The target is a TlpA family protein disulfide reductase from Myxococcota.

Target sequence: MAVRPPSPKRCALTLFVSLLVPTLSGCGGGSFGAQPGPGGASGKPAPALAGKTVDGEPFELTALRGQVVLVNVWATWCAPCREELPELRALHEAHAARGFTVVGVSVDRPAALRQVVQMADSFGLTYPIVFDPESRVANAWNVHGYPTSFLVDRDGNLRWRRDGLVRPNDAELTALLELALAAAAPP

Starting minibinder sequence: QRRRDGDVEVDILDVEPVEEDGRRLRRVKIRIRYRGRVYDLEGFMSPEDYERFRRMSAEEQVEFWKKNAPYRPLPNTTEDDMERFNRDWYRDR

The predicted pose of the binder on its target:
Amino acid sequence: MAVRPPSPKRCALTLFVSLLVPTLSGCGGGSFGAQPGPGGASGKPAPALAGKTVDGEPFELTALRGQVVLVNVWATWCAPCREELPELRALHEAHAARGFTVVGVSVDRPAALRQVVQMADSFGLTYPIVFDPESRVANAWNVHGYPTSFLVDRDGNLRWRRDGLVRPNDAELTALLELALAAAAPP
Amino acid sequence: QRRRDGDVEVDILDVEPVEEDGRRLRRVKIRIRYRGRVYDLEGFMSPEDYERFRRMSAEEQVEFWKKNAPYRPLPNTTEDDMERFNRDWYRDR
């Protein structure tokens, strides 16, 4: 009884089919990770995001692979940053069960760590906040001003960038978030 | 009734075209004079937003900037200065 079939090494002859995939008449476009999104997002892998949270816990964005992540770069002295915090909290709470999280990145100087914690507490923020007092993360993400936010899909690819406030019912973010949440988590 | 201490002035110090991730932007540096203090900021906006911005009054420019242009202080403006500006601006508005 032959337990092992012959190697289908000639299945490579069907590789012509992969070259026929460029036939875009088939309305492909199911892959979220390779396509640039609205708002200037590249569709490329997100830069590194690692450090410690304001609670002193180690953090790495790669540990969140499989989740959709909104990265928010902010500072306590930035008034529009403070204005958007209720919306970010609401997004985090509304979508957490769907595999979504917000990750804050504070660029406040080292002496302001207590102010960052106090502000997060006063707004009822429950999502992680990475403390980036040397702006190493902000610089790696090419952030030149605050607030700046990014949507990272389940594969860790950048899908959206907002230079400025995230407002309630932002249509662009809502559409991209739904697409990202609908995508299957990587194995 | 507006007082002179409540007057704001905005000078555009520099405007530089920038291309970033396929986006065409203007890097704009401004000086805000408010209540006897000077605040130098850098921010980014689209070319279309910049053309609107440059035609606004100084008060409109501050409000537009706050809403539409992520910003950071330039080296001669501290984080404490930014908090002071925001506190004074909010109180007066």

Every structure and binding outcome described here is a computed prediction, and none has been measured.

## Design 1

The starting binder is the current lead, and its first mutations are E20R/E79T. Binder E20, on the first strand, forms a salt bridge with target R161. Binder E79, on the third helix, hydrogen-bonds to target W77 and packs against W77 and R109, near the like-charged D108.

The pair probably makes a far worse binder, by prediction. No reliable pose emerges. Arginine would repel target R161, and threonine may be too short to reach W77, but their effects cannot be separated.

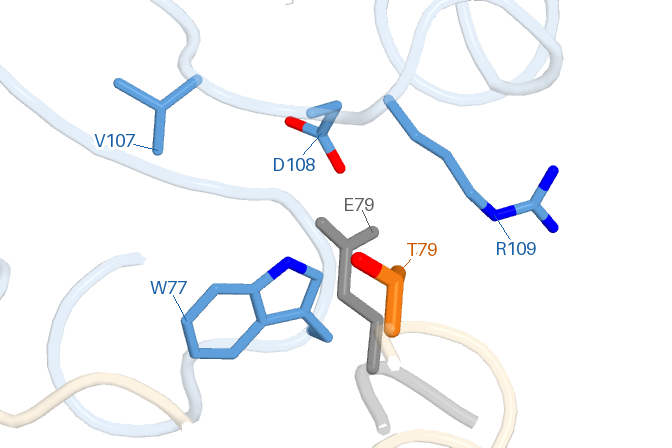
E79T near target W77, D108 and R109, with the old side chain gray, the new one orange and target residues blue. Only one of the repeated predictions is pictured each time, with dashes for its possible hydrogen bonds; the text follows the consensus of the predictions, so the two can differ.

## Design 2

In R23H/F44N, the binder's second strand loses an arginine that pairs with target D163 and lies near R161. Its third strand loses a phenylalanine that packs against target H144.

Assessed against the target, the variant shows a large loss in predicted affinity. Its placement is uncertain. Histidine, short and mostly uncharged, is probably a poor partner for D163, while asparagine offers H144 little packing surface.

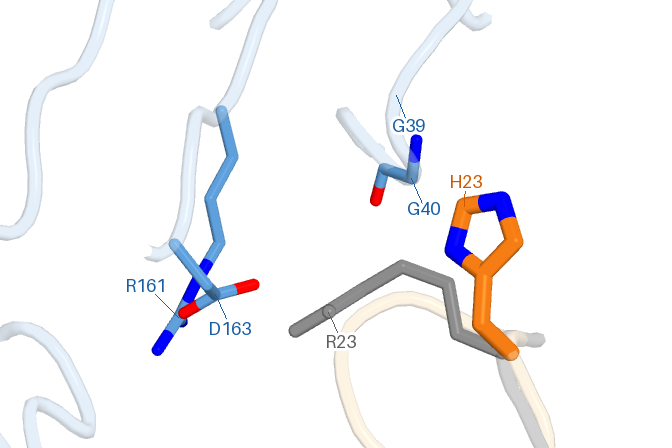
R23H overlaid on the earlier pose, beside target R161 and D163.

## Design 3

R23E/D80Y replaces two binder residues that form salt bridges: R23 with target D163, and D80, on the third helix, with target R109.

These mutations appear to impair modelled binding severely, and no dependable complex results. Glutamate might suit the nearby R161, but it would face a like charge in D163. Tyrosine cannot balance the charge of R109, so either mutation could be responsible.

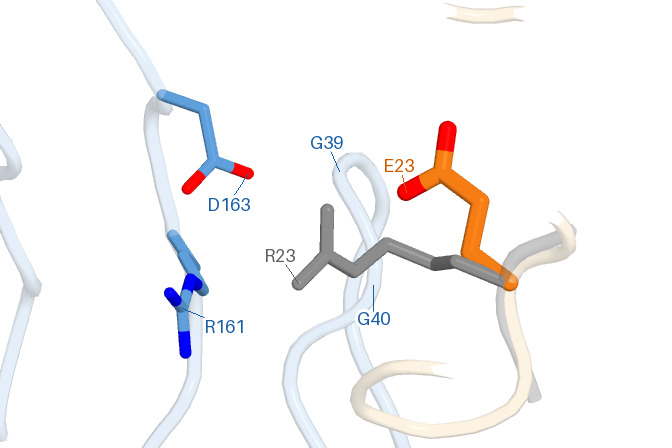
R23E overlaid on the earlier pose, facing target R161 and D163.

## Design 4

E20L/R72T changes the binder's partner for target R161 and a residue on its fourth strand. There, R72 hydrogen-bonds to the backbone of target H144 and lies against H144 and Y146.

The predicted hold on the target is looser, and the binder cannot be placed with confidence. Leucine has no polar group to offer, and threonine probably lacks the length to cover the target's two rings as arginine does.

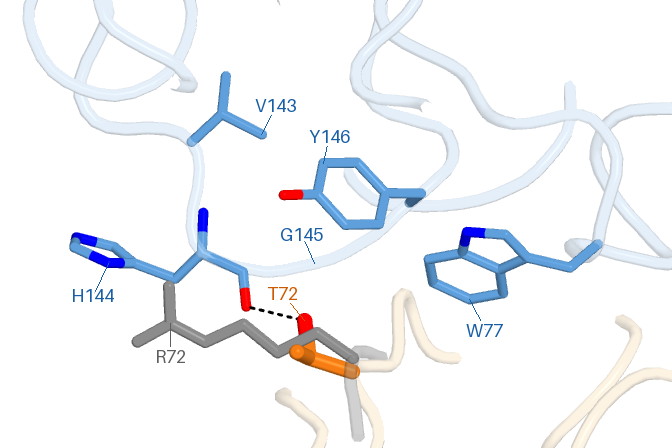
R72T beside target H144, G145 and Y146.

## Design 5

The mutations are E42D/Y71I. Binder E42, on the third strand, only grazes target H144. Binder Y71, on the fourth, packs against target P80 and makes a main-chain hydrogen bond with Y146.

Together they strongly disfavor binding in the prediction, which settles on no clear pose. Position 71 is the likelier cause, given its larger role. Isoleucine keeps the backbone groups but swaps a flat ring for a short, branched side chain.

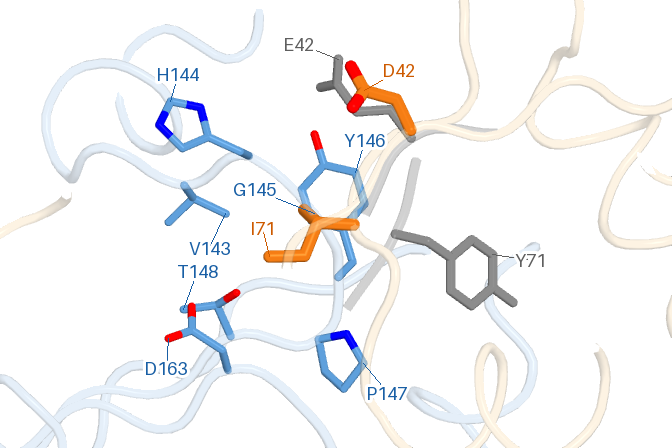
Y71I and E42D overlaid on the earlier pose, near target H144, G145 and Y146.

## Design 6

E20K/R23I/E79I alters three charged binder residues. E20 pairs with target R161, R23 pairs with D163, and E79 touches W77 and R109.

This is probably a much worse binder, according to the prediction. There is no trustworthy pose to inspect. Lysine reverses the charge facing R161, and neither isoleucine side chain can hydrogen-bond, so polar contacts are plausibly lost on both flanks of the interface.

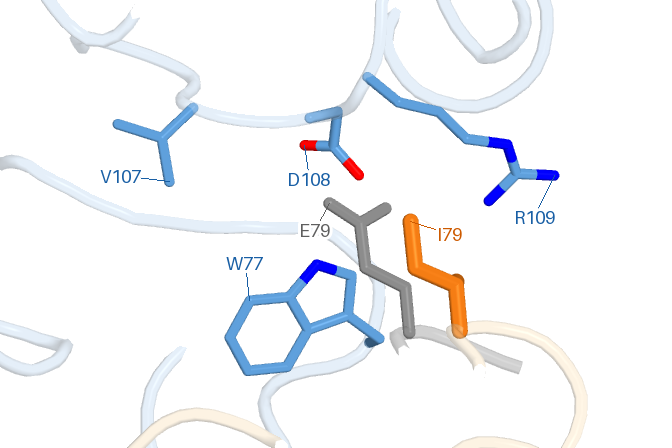
E79I next to target W77, D108 and R109.

## Design 7

L25Y/Y71L combines a mutation on the binder's second strand, where L25 has no consistent target contact, with another replacement of the tyrosine that rests on target P80.

Computed affinity falls sharply, and the bound arrangement is unresolved. Leucine, like isoleucine, is hydrophobic, which suggests that hydrophobicity alone is not enough at position 71. This design does not isolate the effect of L25Y.

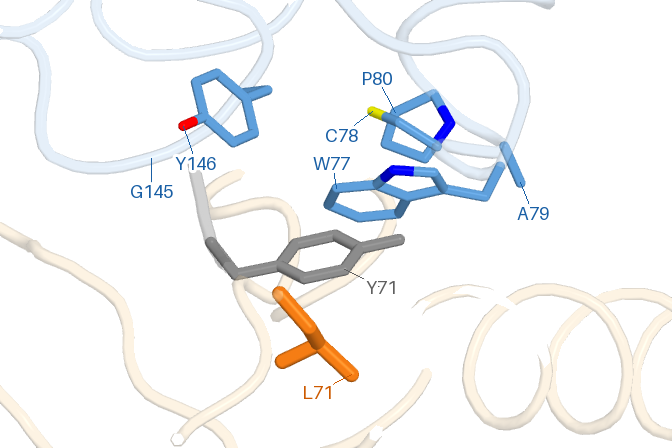
Y71L overlaid on the earlier pose, among target W77, P80 and Y146.

## Design 8

R72K/P73R changes neighbors on the binder's fourth strand. R72 engages target H144 and Y146, and P73 packs against target W77.

The pair appears to weaken predicted binding greatly, leaving no convincing pose. Lysine keeps the charge but lacks arginine's flat guanidinium group, which stacks well on rings. Replacing the compact, rigid proline may also disturb the fit against W77.

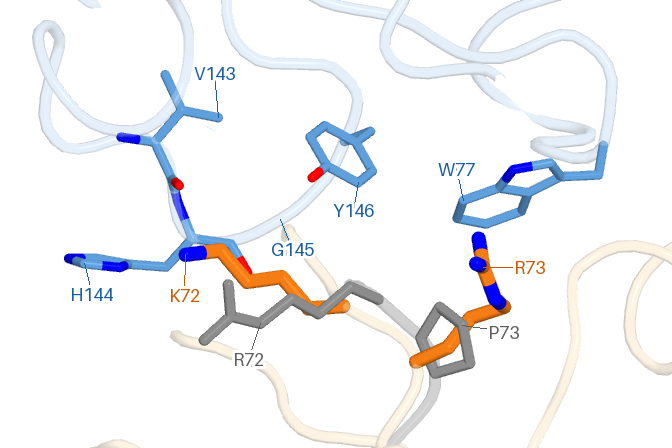
R72K and P73R overlaid on the earlier pose, near target W77, H144 and Y146.

## Design 9

In Y71E/E79M/E83Q, the binder gives up the ring against target P80 and the glutamate bonded to W77. Its own E83, on the third helix, only brushes target T76 and W77.

The expected hold is much looser, and no definite pose is found. Glutamate would put a charge against the nonpolar P80, and methionine would be a poor hydrogen-bond partner for W77. The mild E83Q cannot be judged separately.

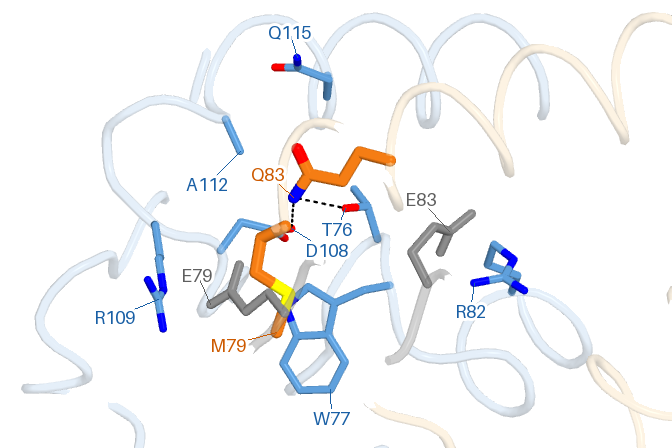
E79M and E83Q near target T76, W77, R82 and R109.

## Design 10

The mutations are L25Y/E59D/K67R. Binder L25 and E59 make no lasting target contact. K67, which shares the second helix with E59, packs against target R167 despite their like charges.

The combination favors binding in the prediction and becomes the current lead. The pose shifts. Binder R67 forms a salt bridge with target E83 and a hydrogen bond from its own backbone to R167, whose charge is still close. Y25 lightly touches target H144, and D59 stays clear. The new bonds or the altered seating may help, but no single mutation can be credited. Since Y25 is tolerated here, Y71L looks the likelier problem in design 7.

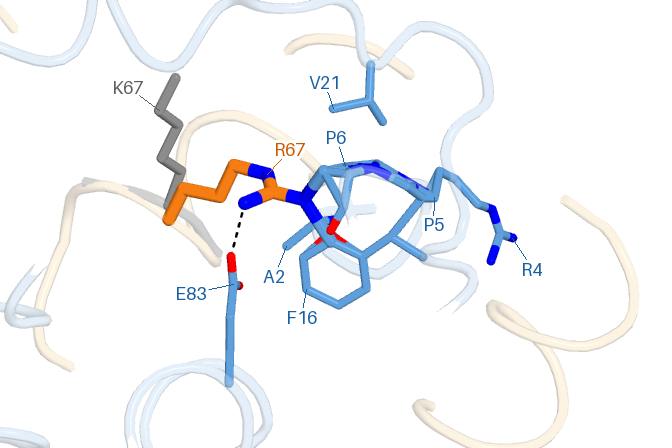
K67R near target E83, R4 and P5, with the old binder overlaid on the new pose.

## Design 11

R23S/E79L is made on the new lead. Binder R23 now packs against target P38 and G39 as well as pairing with D163. Binder E79 keeps its hydrogen bond to W77 and also forms a salt bridge with R109.

The prediction marks this as probably a far worse binder, with no credible pose. Serine is presumably too short to reach D163, and leucine can make neither of the glutamate's polar contacts.

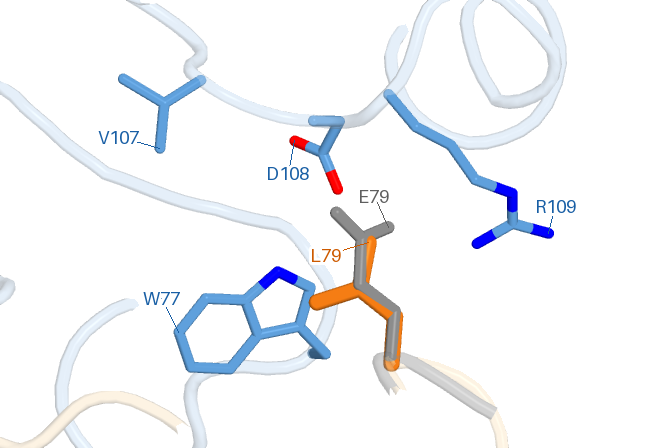
E79L overlaid on the earlier pose, beside target W77, D108 and R109.

## Design 12

P73N/E83A/R93E changes two binder residues that pack against target W77, P73 and E83, the latter also hydrogen-bonding to its backbone. The binder's terminal R93 has no regular target contact.

The variant shows a steep drop in predicted affinity, and its position on the target is unclear. Stripping away two neighbors of W77 is a plausible cause, since a large indole ring benefits from close packing.

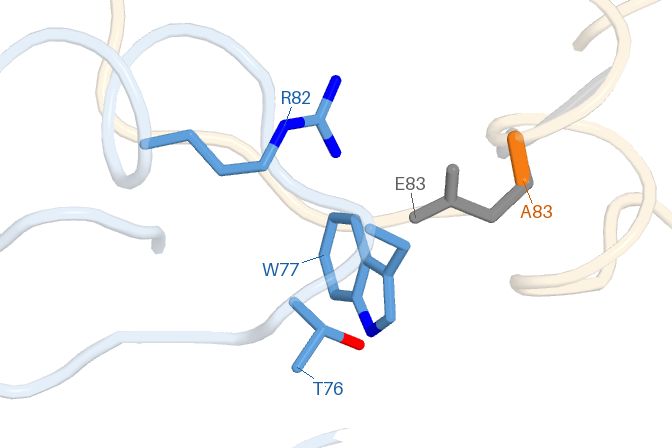
E83A overlaid on the earlier pose, near target T76, W77 and R82.

## Design 13

In K66R/A69V, binder K66 on the second helix only skims target A79 and P80. A69, in the following loop, makes no consistent contact.

These mutations appear to improve modelled binding, and the design becomes the current lead. The pose shifts again. R66 forms a salt bridge with target E83, while V69 just reaches target Y146. The larger side chains may fill the edge of the interface better, though the gain cannot be assigned to either one or to the salt bridge.

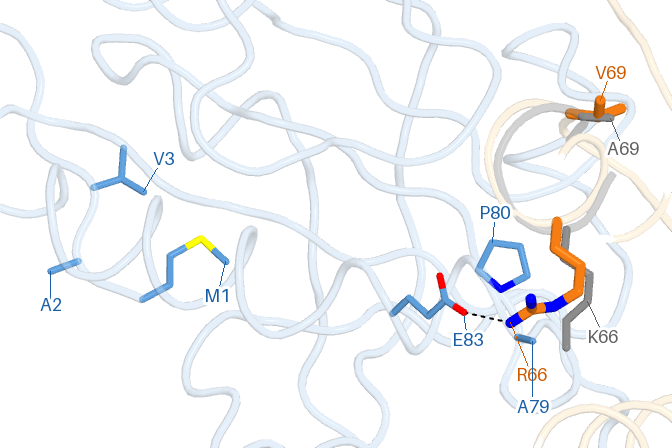
K66R and A69V near target A79, P80 and E83.

## Design 14

R66Q/N68D/E79Q alters three polar binder residues. R66 pairs with target E83, N68 on the second helix hydrogen-bonds to R167, and E79 bonds to W77 and R109.

The predicted hold is about as tight as before, so the current lead stays. Q66 packs against target A79, and D68 forms a salt bridge with R167. Q79 packs against W77, D108 and R109 and hydrogen-bonds to the backbones of V107 and R109. Elsewhere, binder D80 regains its salt bridge with R109, and R23 stops packing against R161.

Gains and losses may cancel. Glutamine's tolerance at position 79 suggests that length and hydrogen bonding matter more there than charge.

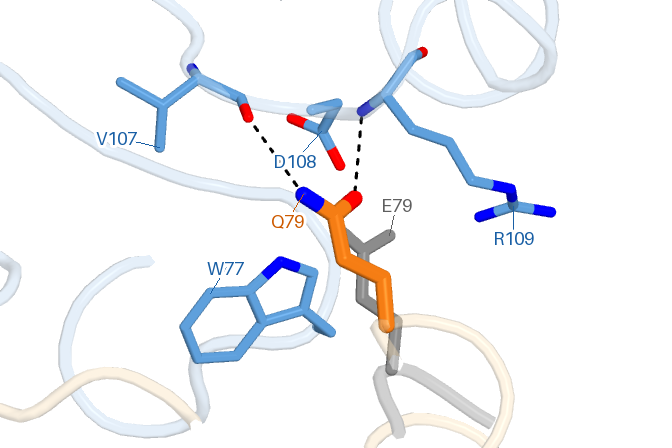
E79Q among target W77, V107, D108 and R109.

## Design 15

R66F/R67D replaces both arginines at the end of the binder's second helix. R66 pairs with target E83, and the backbone of R67 hydrogen-bonds to target R167.

The pair favors predicted binding and gives the new current lead. F66 packs against target P80, and D67 keeps the backbone bond, although it sits near the like-charged target E83. Binder Y71 adds packing against target C78, D80 pairs with R109, and P70 loses touch with G164.

An aromatic ring suits a proline surface and may more than repay the lost salt bridge. Position 67 accepts either charge, perhaps because it bonds through its main chain.

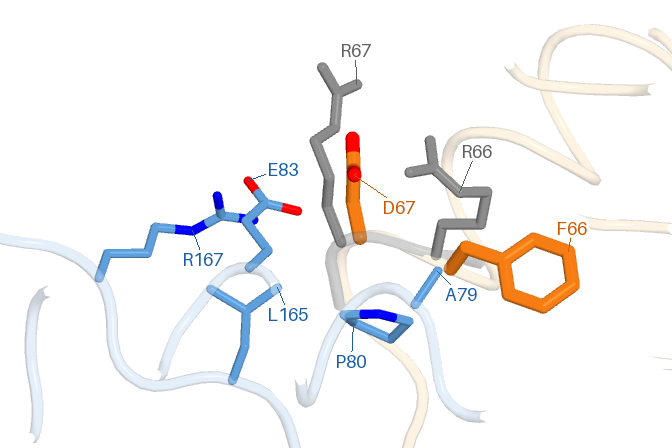
R66F and R67D near target P80, E83 and R167.

## Design 16

The mutations are Y71F/N86Q/R91E. Binder Y71 packs against target W77, C78 and P80 and shares a backbone hydrogen bond with Y146. On the third helix, N86 bonds to the backbone of W77, while R91 has no stable contact.

The result is probably a far worse binder, as modelled, and the mutations are dropped. F71 keeps the tyrosine's contacts, and E91 remains clear of the target. Q86 keeps the W77 bond, packs against A79 and adds hydrogen bonds to R82 and the A79 backbone. However, binder E83 loses its bond to the W77 backbone, and Y90 leaves A79. The longer glutamine may unsettle the helix, but these contacts do not explain so large a loss.

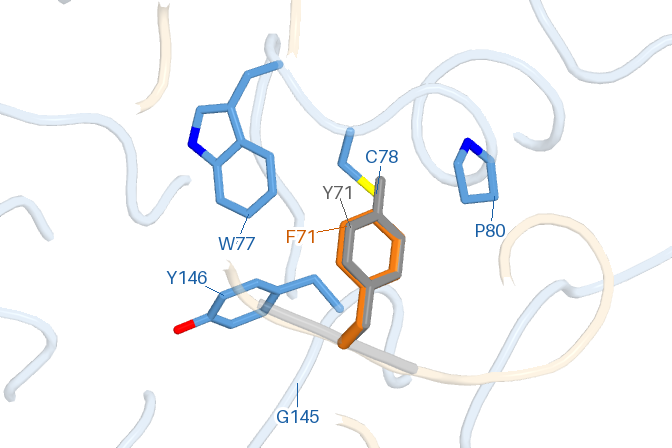
Y71F near target W77, C78, P80 and Y146, with the old binder overlaid on the new pose.

## The final design and the target's preferences

Design 15 is the best overall. It carries L25Y/E59D/K66F/K67D/A69V, has a confidently modelled interface and is predicted to bind far better than the starting binder.

Final sequence: QRRRDGDVEVDILDVEPVEEDGRRYRRVKIRIRYRGRVYDLEGFMSPEDYERFRRMSADEQVEFWFDNVPYRPLPNTTEDDMERFNRDWYRDR

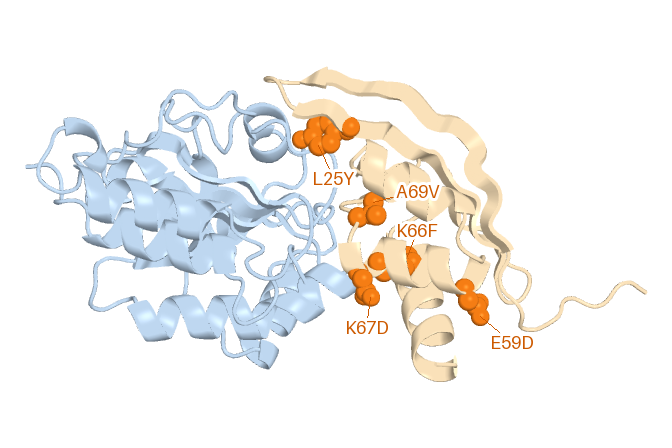
The final complex, with the target pale blue, the binder pale orange and side chains that differ from the start as orange spheres.

The predictions favor keeping binder P70, Y71, R72 and P73, which lie across target W77, C78, P80 and H144 to Y146. Every design replacing Y71, R72 or P73 fares worse, even with conservative substitutions, although always alongside other mutations.

Around target W77 and R109, they favor long polar side chains: glutamate or glutamine at binder position 79 and glutamate at 83, supported by D80, M82 and N86. On the other flank, binder R23 and Y25 bond to target D163, and F44 packs against H144. Binder E20 now meets N142 and H144 rather than R161, so its value may lie in polar contacts generally.

The end of the second helix allows more freedom. The favored combination places a ring at binder position 66 against target P80, with N68 and the backbone of residue 67 bonding to R167. A salt bridge to target E83 appears dispensable. The predictions argue against short or hydrophobic residues at binder position 79, positive or nonpolar residues at 20, and loss of the arginine at 23.